# Editing a nanobody against Kurthia sibirica acyl-CoA thioesterase

The target, acyl-CoA thioesterase from Kurthia sibirica: MMKETYIEDFEKWQKDFTFYEDIEVRFSETDMLGHLNNSVPFIYFESARMKFMGDSKLFNDFTAEDNPIVPVVADIQCDFLGQIFFGETVRIYTKYTRIGNSSVEIHYMGVVSGDIRLTGRGTVVQMDSTTGRSSKWTTEQLDILKSINIY

The starting nanobody, numbered sequentially like the target: QVQLVESGGGLVQAGGSLRLSCAASGRTVSDFNMAWFRQAPGKEREFVAAVFIFGTTNYADSVKGRFTISRDNAKNTVFLQMNSLKPEDTAVYYCAAGKTVLKRPSPDSYDYWGQGTQVTVSS

This is the structural model for those sequences.
């Protein structure tokens, strides 16, 4: 039974996802019995998040030296609902959810062969690296964030 | 890569019905957010309807209640049932597929497109 506080209505929550990345489990990510190490899902979440943020164009080139606006992960959480093994492909669904003035909550769902094995959440804050302070979303960024949840 | 081929367009009297089909190959339609767009002569391509990966649908206000989008995974096909057609519905209808739907219903959110099928609604 799902008891995560960030998921109030699981069926509705699941139906909101529109983006995924497929990640093949590497042998080096598992123990001798092929079971995925519990820290590895955070790497999968990071991979999916970076691709999703890039594909959504939420950020300009934040690797550019003269761009002080960067995404910072303020927290990240994973709930382990089932085991994942070497040889499996994990489909990581990612979506923006709660939109703050300079932050956004991101949710994750990890699926193997139609079965949900992971759920997760985290907060990304837009930061000005020169001041160390948060930076409000632009109008264009707000349009992107709001457009992903079309109901 | 997914290839999309529309069919089912044609000439129909106002008040009539048509059913468009979008047959996909290369990948399963269940892996994508699927949409229909349309383009009338001299106008920009506009959103008609979408069915998202997990089955939620969205419709343009101008077609809500008259058009129904559906997906048949067994046939690897997306349908657009168009009822109560009006002359204003005359356009080339395009099927589109995308993995990320990042904006309000915009063509820029979709990566793969069919060649289109003409729908003409006569008075």
């Amino acid at each position: 039974m799902m008891k995560e506080t960030y998921i109030e209505d699981f069926e509705k929550w699941q139906k909101d996802f529109t983006f995924y990345e497929d990640i093949e489990v590497r042998f080096s990510e598992t123990d001798m019995l092929g079971h995925l190490n519990n820290s590895v899902p955070f790497i999968y979440f990071e991979s999916a998040r970076m691709k999703f943020m890039g594909d959504s164009k939420l950020f300009n080139d934040f690797t550019a030296e003269d761009n002080p606006i960067v995404p910072v992960v303020a927290d990240i959480q994973c709930d382990f609902l089932g085991q994942i093994f070497f040889g499996e492909t994990v489909r990581i669904y990612t979506k923006y959810t709660r939109i703050g003035n300079s932050s956004v909550e991101i949710h994750y769902m990890g699926v193997v062969s139609g079965d949900i094995r992971l759920t997760g959440r985290g907060t990304v804050v837009q930061m000005d690296s020169t001041t160390g302070r948060s930076s409000k979303w632009t109008t264009e960024q707000l349009d992107i964030l709001k457009s992903i949840n079309i109901y | 890569q997914v290839q999309l081929v529309e069919s089912g367009g044609g000439l129909v009297q106002a008040g009539g019905s048509l059913r468009l089909s979008c047959a996909a190959s290369g990948r399963t339609v269940s892996d994508f957010n699927m949409a229909w767009f349309r383009q009338a002569p001299g106008k920009e391509r506009e959103f008609v309807a979408a069915v998202f990966i997990f089955g939620t649908t969205n419709y343009a206000d101008s077609v809500k209640g008259r058009f129904t989008i559906s997906r048949d995974n067994a046939k690897n096909t997306v349908f657009l049932q168009m009822n109560s057609l009006k002359p204003e519905d005359t356009a080339v209808y395009y099927c589109a597929a995308g993995k990320t739907v990042l904006k309000r219903p915009s063509p820029d959110s979709y990566d793969y497109w069919g060649q289109g099928t003409q729908v003409t609604v006569s008075s």

All structures here are modeled, so every binding effect is a prediction rather than a measurement.

1. The starting design is the first reference. Its Phe52 (CDR2) rests on target Thr18 and Ile150, and its Lys103 (CDR3) on Ser147. With Phe52Ala and Lys103Arg, what happens to binding? Result: Predicted binding increases, making this candidate the reference. Ala52 only grazes Thr18, while Arg103 brushes target Lys57, Ser147, Ile148 and Tyr151. Such light contacts do not explain the gain.

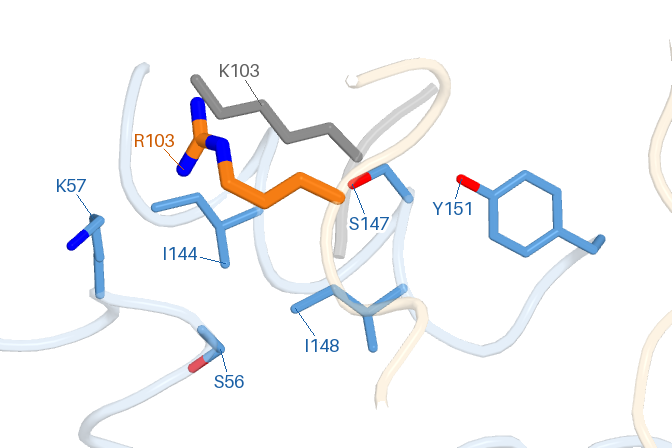
Lys103Arg near target Ser147, Ile148 and Tyr151, with the old side chain gray, the new one orange and target residues blue. Dashes in these pictures mark polar contacts in a single prediction; some don't hold up in repeat predictions, and the text doesn't count them.

2. Binder Phe54 (CDR2) nestles among target Gln14, Lys15, Phe17, Tyr93 and Met109. Can Phe54Ser out-bind the reference? Result: No, it is predicted to fall far short. No reliable pose emerges, probably because small, polar serine leaves the ring's space empty.

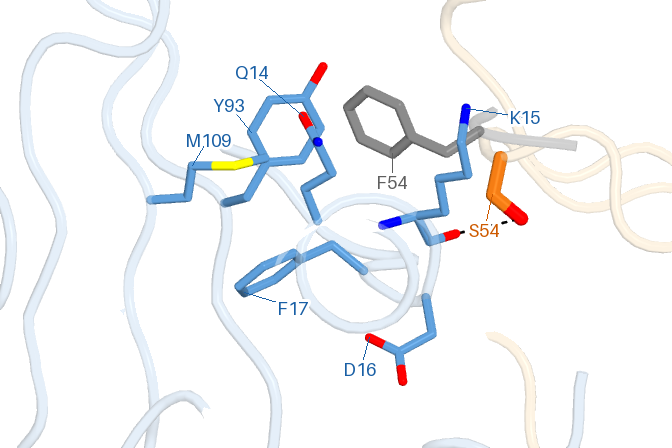
Phe54Ser near target Phe17, Tyr93 and Met109.

3. Binder Ile53 (CDR2) lies against target Tyr20, and Arg103 skims the region around Ser147. Does binding rise after Ile53Lys and Arg103Gln? Result: No, predicted binding falls sharply. The placement is uncertain, and either adding charge at 53 or removing it at 103 could be responsible.

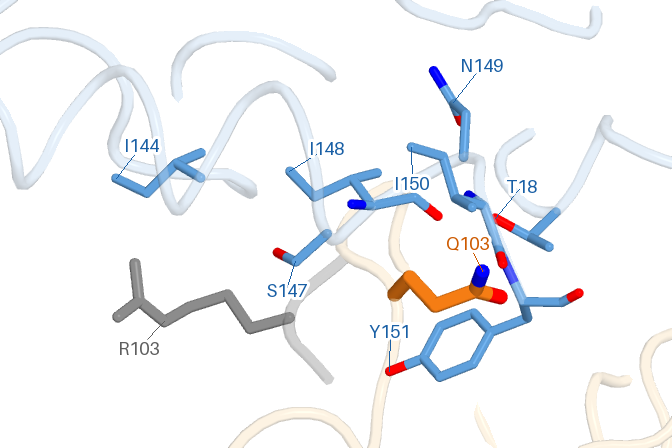
Arg103Gln, laid onto the reference pose, near target Ser147 and Ile148.

4. Binder Asp31 (CDR1) has a salt bridge to target Arg91 and a backbone hydrogen bond with Tyr20, while Arg103 makes only glancing contacts. True or false: Asp31His with Arg103Phe weakens binding. Result: True, it is predicted to be much weaker, with no dependable pose. Losing the charge pair may matter, but the edits are not separated.

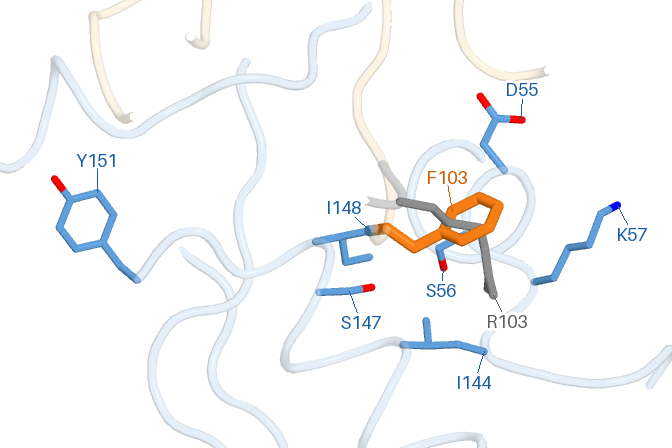
Arg103Phe near target Lys57, Ser147 and Tyr151.

5. Binder Phe54 sits by target Phe17 and Tyr93. Nearby, binder Thr56 hydrogen-bonds to the target's Lys15 backbone and touches Tyr151. What do Phe54Asp and Thr56Val do to binding? Result: Predicted binding drops steeply, and the complex is unresolved. Aspartate would put charge in a largely nonpolar site, and valine lacks threonine's hydroxyl.

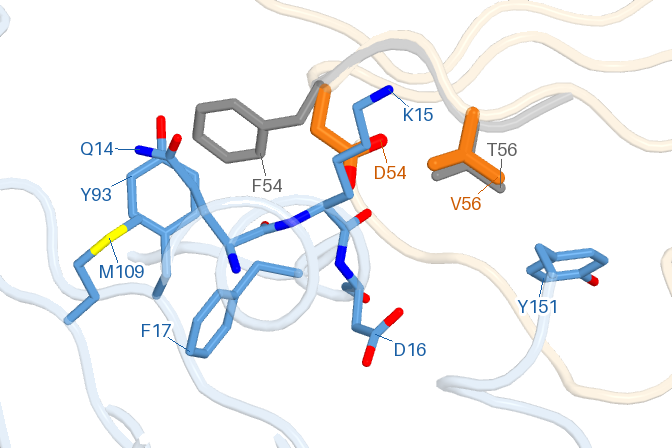
Phe54Asp and Thr56Val, laid onto the reference pose, near target Lys15, Tyr93 and Tyr151.

6. Binder Asn33 (CDR1) touches target Thr18 and hydrogen-bonds to its backbone. Can Asn33Tyr beat the reference? Result: No, it is predicted to trail badly. It finds no convincing pose, perhaps because a ring is too bulky this close to the target's main chain.

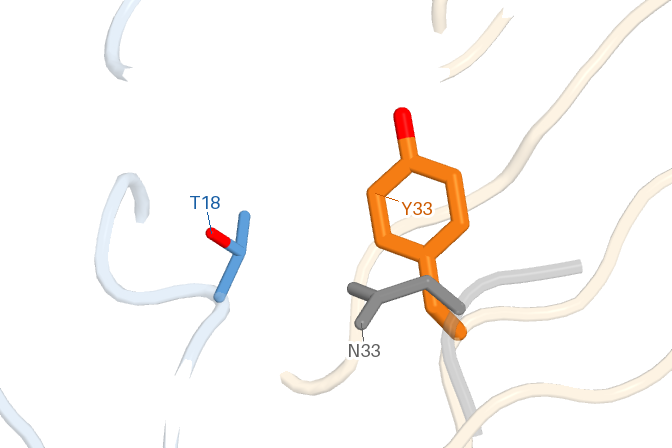
Asn33Tyr beside target Thr18.

7. Phe54Ile replaces the binder ring lying against target Phe17, Tyr93 and Met109. Does binding rise? Result: No, modeled binding falls a long way, leaving the pose in doubt. Isoleucine is hydrophobic but branched, so greasiness alone seems insufficient.

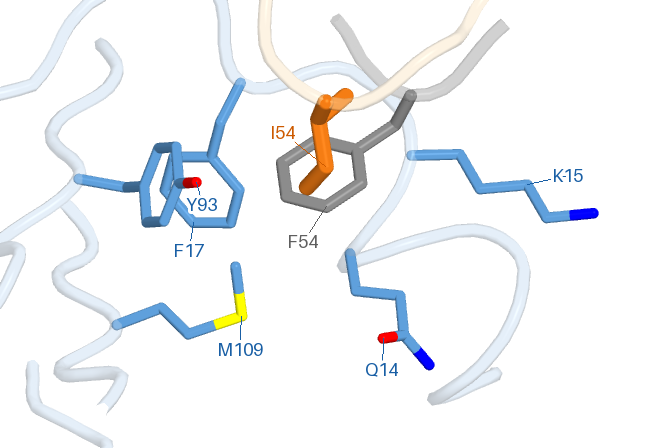
Phe54Ile near target Phe17, Tyr93 and Met109.

8. Binder Asn58 (CDR2) leans on target Tyr151. True or false: Asn58Leu weakens binding. Result: False, predicted binding barely shifts, and the reference stays. Leu58 grazes target Ile150, binder Thr56 moves from Tyr151 to Ile150, and binder Thr100 loses its packing against Phe19. These changes may roughly cancel.

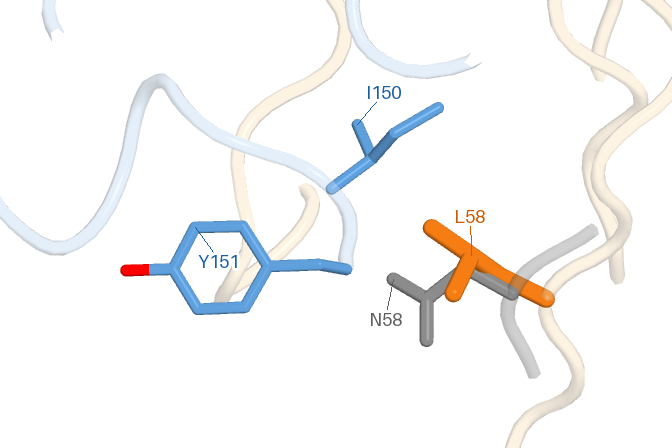
Asn58Leu near target Ile150 and Tyr151.

9. Phe54Trp enlarges the binder ring that contacts target Phe17, Tyr93 and Met109. What happens to binding? Result: Predicted binding decreases greatly, without a trustworthy pose. Tryptophan is aromatic too, so the site appears to select for size and shape.

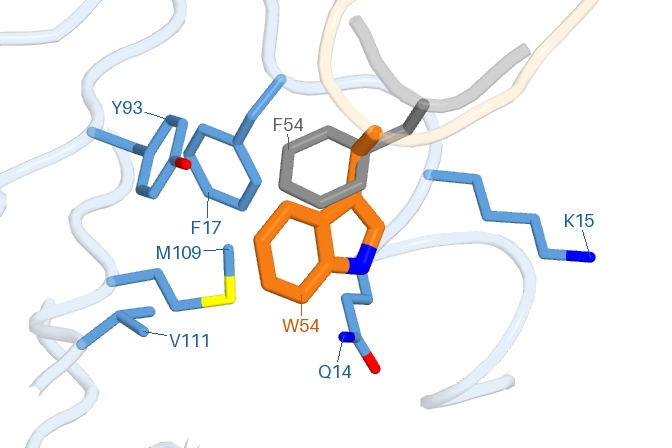
Phe54Trp near target Tyr93, Met109 and Val111.

10. Phe54Pro alters the same binder residue, next to target Gln14, Lys15 and Phe17. Can it out-bind the reference? Result: No, it is computed to be far worse and cannot be placed reliably. Proline lacks phenylalanine's reach and may also distort the loop.

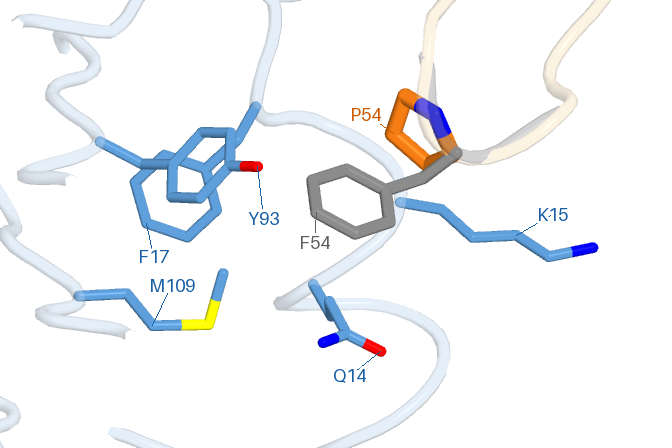
Phe54Pro, laid onto the reference pose, near target Phe17 and Tyr93.

11. Binder Thr56 bonds to the target's Lys15 backbone, and both it and binder Arg104 (CDR3) touch target Tyr151. Does binding rise after Thr56Ser and Arg104Glu? Result: No, predicted binding falls heavily, and no clear pose remains. Serine keeps the hydroxyl, so the charge reversal is a plausible but unproven cause.

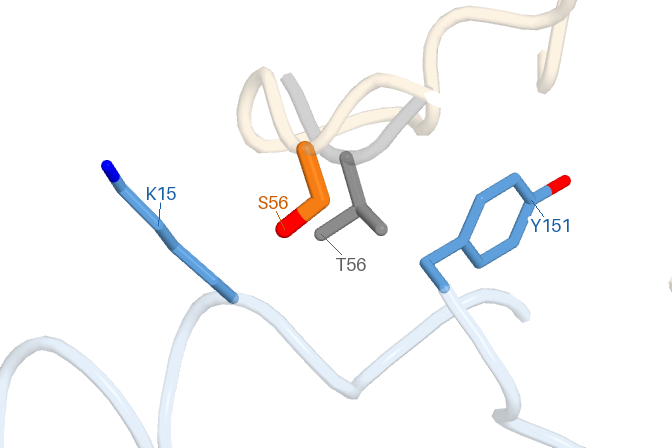
Thr56Ser near target Lys15 and Tyr151.

12. Asn33His changes the binder amide that bonds to the target's Thr18 backbone. True or false: binding weakens. Result: True, it is predicted to weaken greatly, with an uncertain pose. Histidine can hydrogen-bond, but like tyrosine it probably cannot match asparagine's compact geometry.

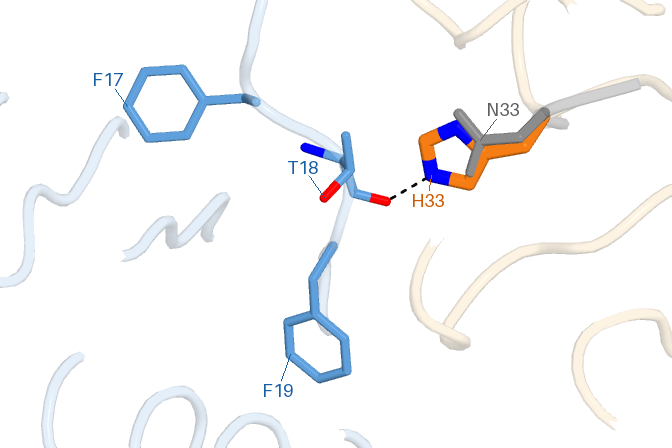
Asn33His near target Phe17, Thr18 and Phe19.

13. Thr56Lys lengthens the binder residue touching target Lys15 and Tyr151. What happens to binding? Result: Predicted binding increases, and this becomes the reference. Lys56 forms a salt bridge with target Asp16 and hydrogen-bonds to the backbone of Tyr151, still resting against that residue. Binder Val101 gains contact with target Phe52, Asp55 and Ser56. Lysine's reach and charge likely help.

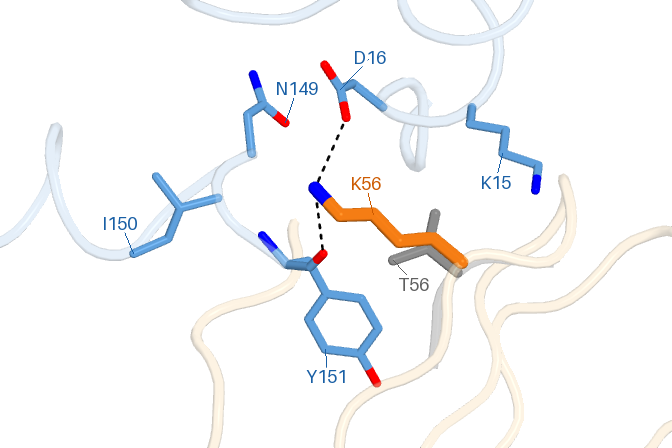
Thr56Lys near target Lys15, Asp16 and Tyr151.

14. In CDR3, binder Thr100 now only skims target Phe19 and Asp55, and Arg104 skims Ser147. Can Thr100Ser with Arg104Leu out-bind the reference? Result: Yes, it is predicted to, and it takes over as the reference. Ser100 meets Phe19 and hydrogen-bonds to the target's Tyr20 backbone, while Leu104 settles against target Thr18 and Tyr151. Binder Val101 trades its recent contacts for backbone hydrogen bonds with Thr18. Together, the edits seem to seat CDR3 more closely.

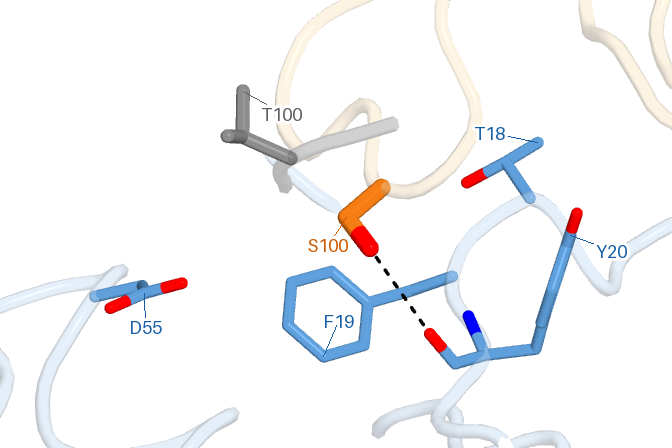
Thr100Ser near target Phe19, Tyr20 and Asp55.

15. In CDR3, binder Pro105 touches target Ile150, while Asp108 has no lasting contact. Does binding rise after Pro105Asn and Asp108Ser? Result: No, predicted binding stays about flat, so neither edit is kept. Neither new residue holds on to the target. Binder Ser100 gains packing against Tyr20, and Asp31 loses its bonds to Tyr20 and Arg91, suggesting those bonds are dispensable here.

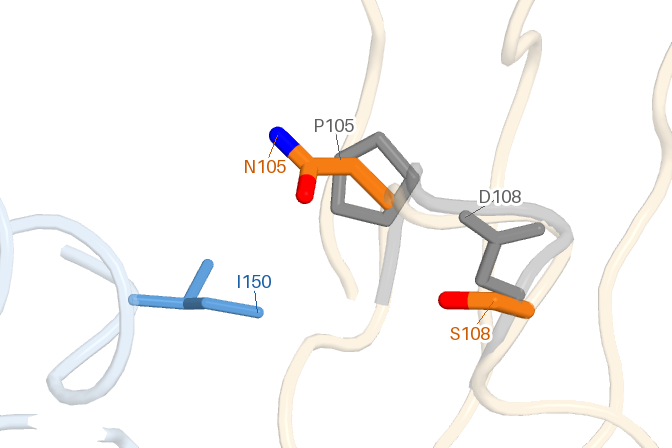
Pro105Asn and Asp108Ser, shown with target Ile150.

16. Binder Ile53 rests on target Tyr20, and Val101 bonds through its backbone to Thr18. True or false: Ile53Val with Val101Leu weakens binding. Result: True, predicted binding becomes far weaker, with no credible pose. Even conservative swaps may upset a close fit, though either edit could be the cause.

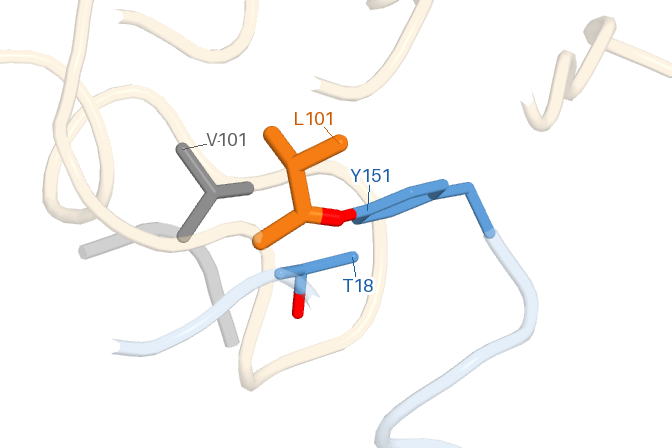
Val101Leu near target Thr18 and Tyr151.

17. Binder Ile53 contacts target Tyr20, and Pro105 contacts Ile150. What happens to binding with Ile53Glu and Pro105Asn? Result: Predicted binding increases, and both edits are kept. Glu53 lies against target Tyr93 and hydrogen-bonds to it, Asn105 makes no steady contact, and binder Lys56 loses its bond to Tyr151. Since Pro105Asn was part of the tie in candidate 15, glutamate is the likelier contributor, but it is never tested alone.

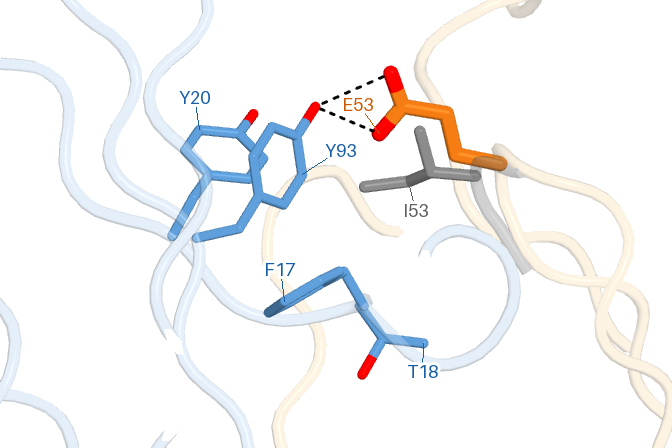
Ile53Glu near target Tyr20 and Tyr93.

Candidate 17 is the best overall, with a confidently modeled interface and far better predicted binding than the start. It carries Phe52Ala, Ile53Glu, Thr56Lys, Thr100Ser, Lys103Arg, Arg104Leu and Pro105Asn.

Final sequence: QVQLVESGGGLVQAGGSLRLSCAASGRTVSDFNMAWFRQAPGKEREFVAAVAEFGKTNYADSVKGRFTISRDNAKNTVFLQMNSLKPEDTAVYYCAAGKSVLRLNSPDSYDYWGQGTQVTVSS

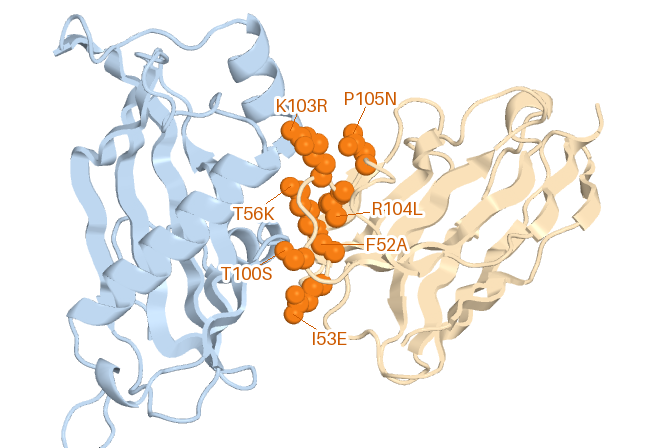
The final complex, with the target pale blue, the binder pale orange and side chains that differ from the start as orange spheres.

The predictions favor a binder with phenylalanine at 54, against target Phe17, Tyr93 and Met109, and asparagine at 33, against the target's Thr18 backbone. Lysine is favored over threonine at binder position 56, although its final contact is with target Lys15 rather than Asp16. Glutamate at 53 appears to suit target Tyr93, and binder Asp31 pairs with Arg91.

In CDR3, the favored design has a small hydroxyl side chain at 100 for the target's Tyr20 backbone, with Val101 bonding to Thr18 and hydrophobic Leu104 resting on it. Binder Leu102 covers target Phe19, Phe52 and Ile148, and Arg103 hydrogen-bonds to target Ser147 and the Ser56 backbone. Most of these choices are untested individually.

The predictions argue most clearly against replacing binder Phe54 or putting a ring at 33. Lysine or valine at 53, histidine at 31, leucine at 101, glutamine or phenylalanine at 103, and glutamate at 104 also warrant caution, though each fares poorly only alongside another edit.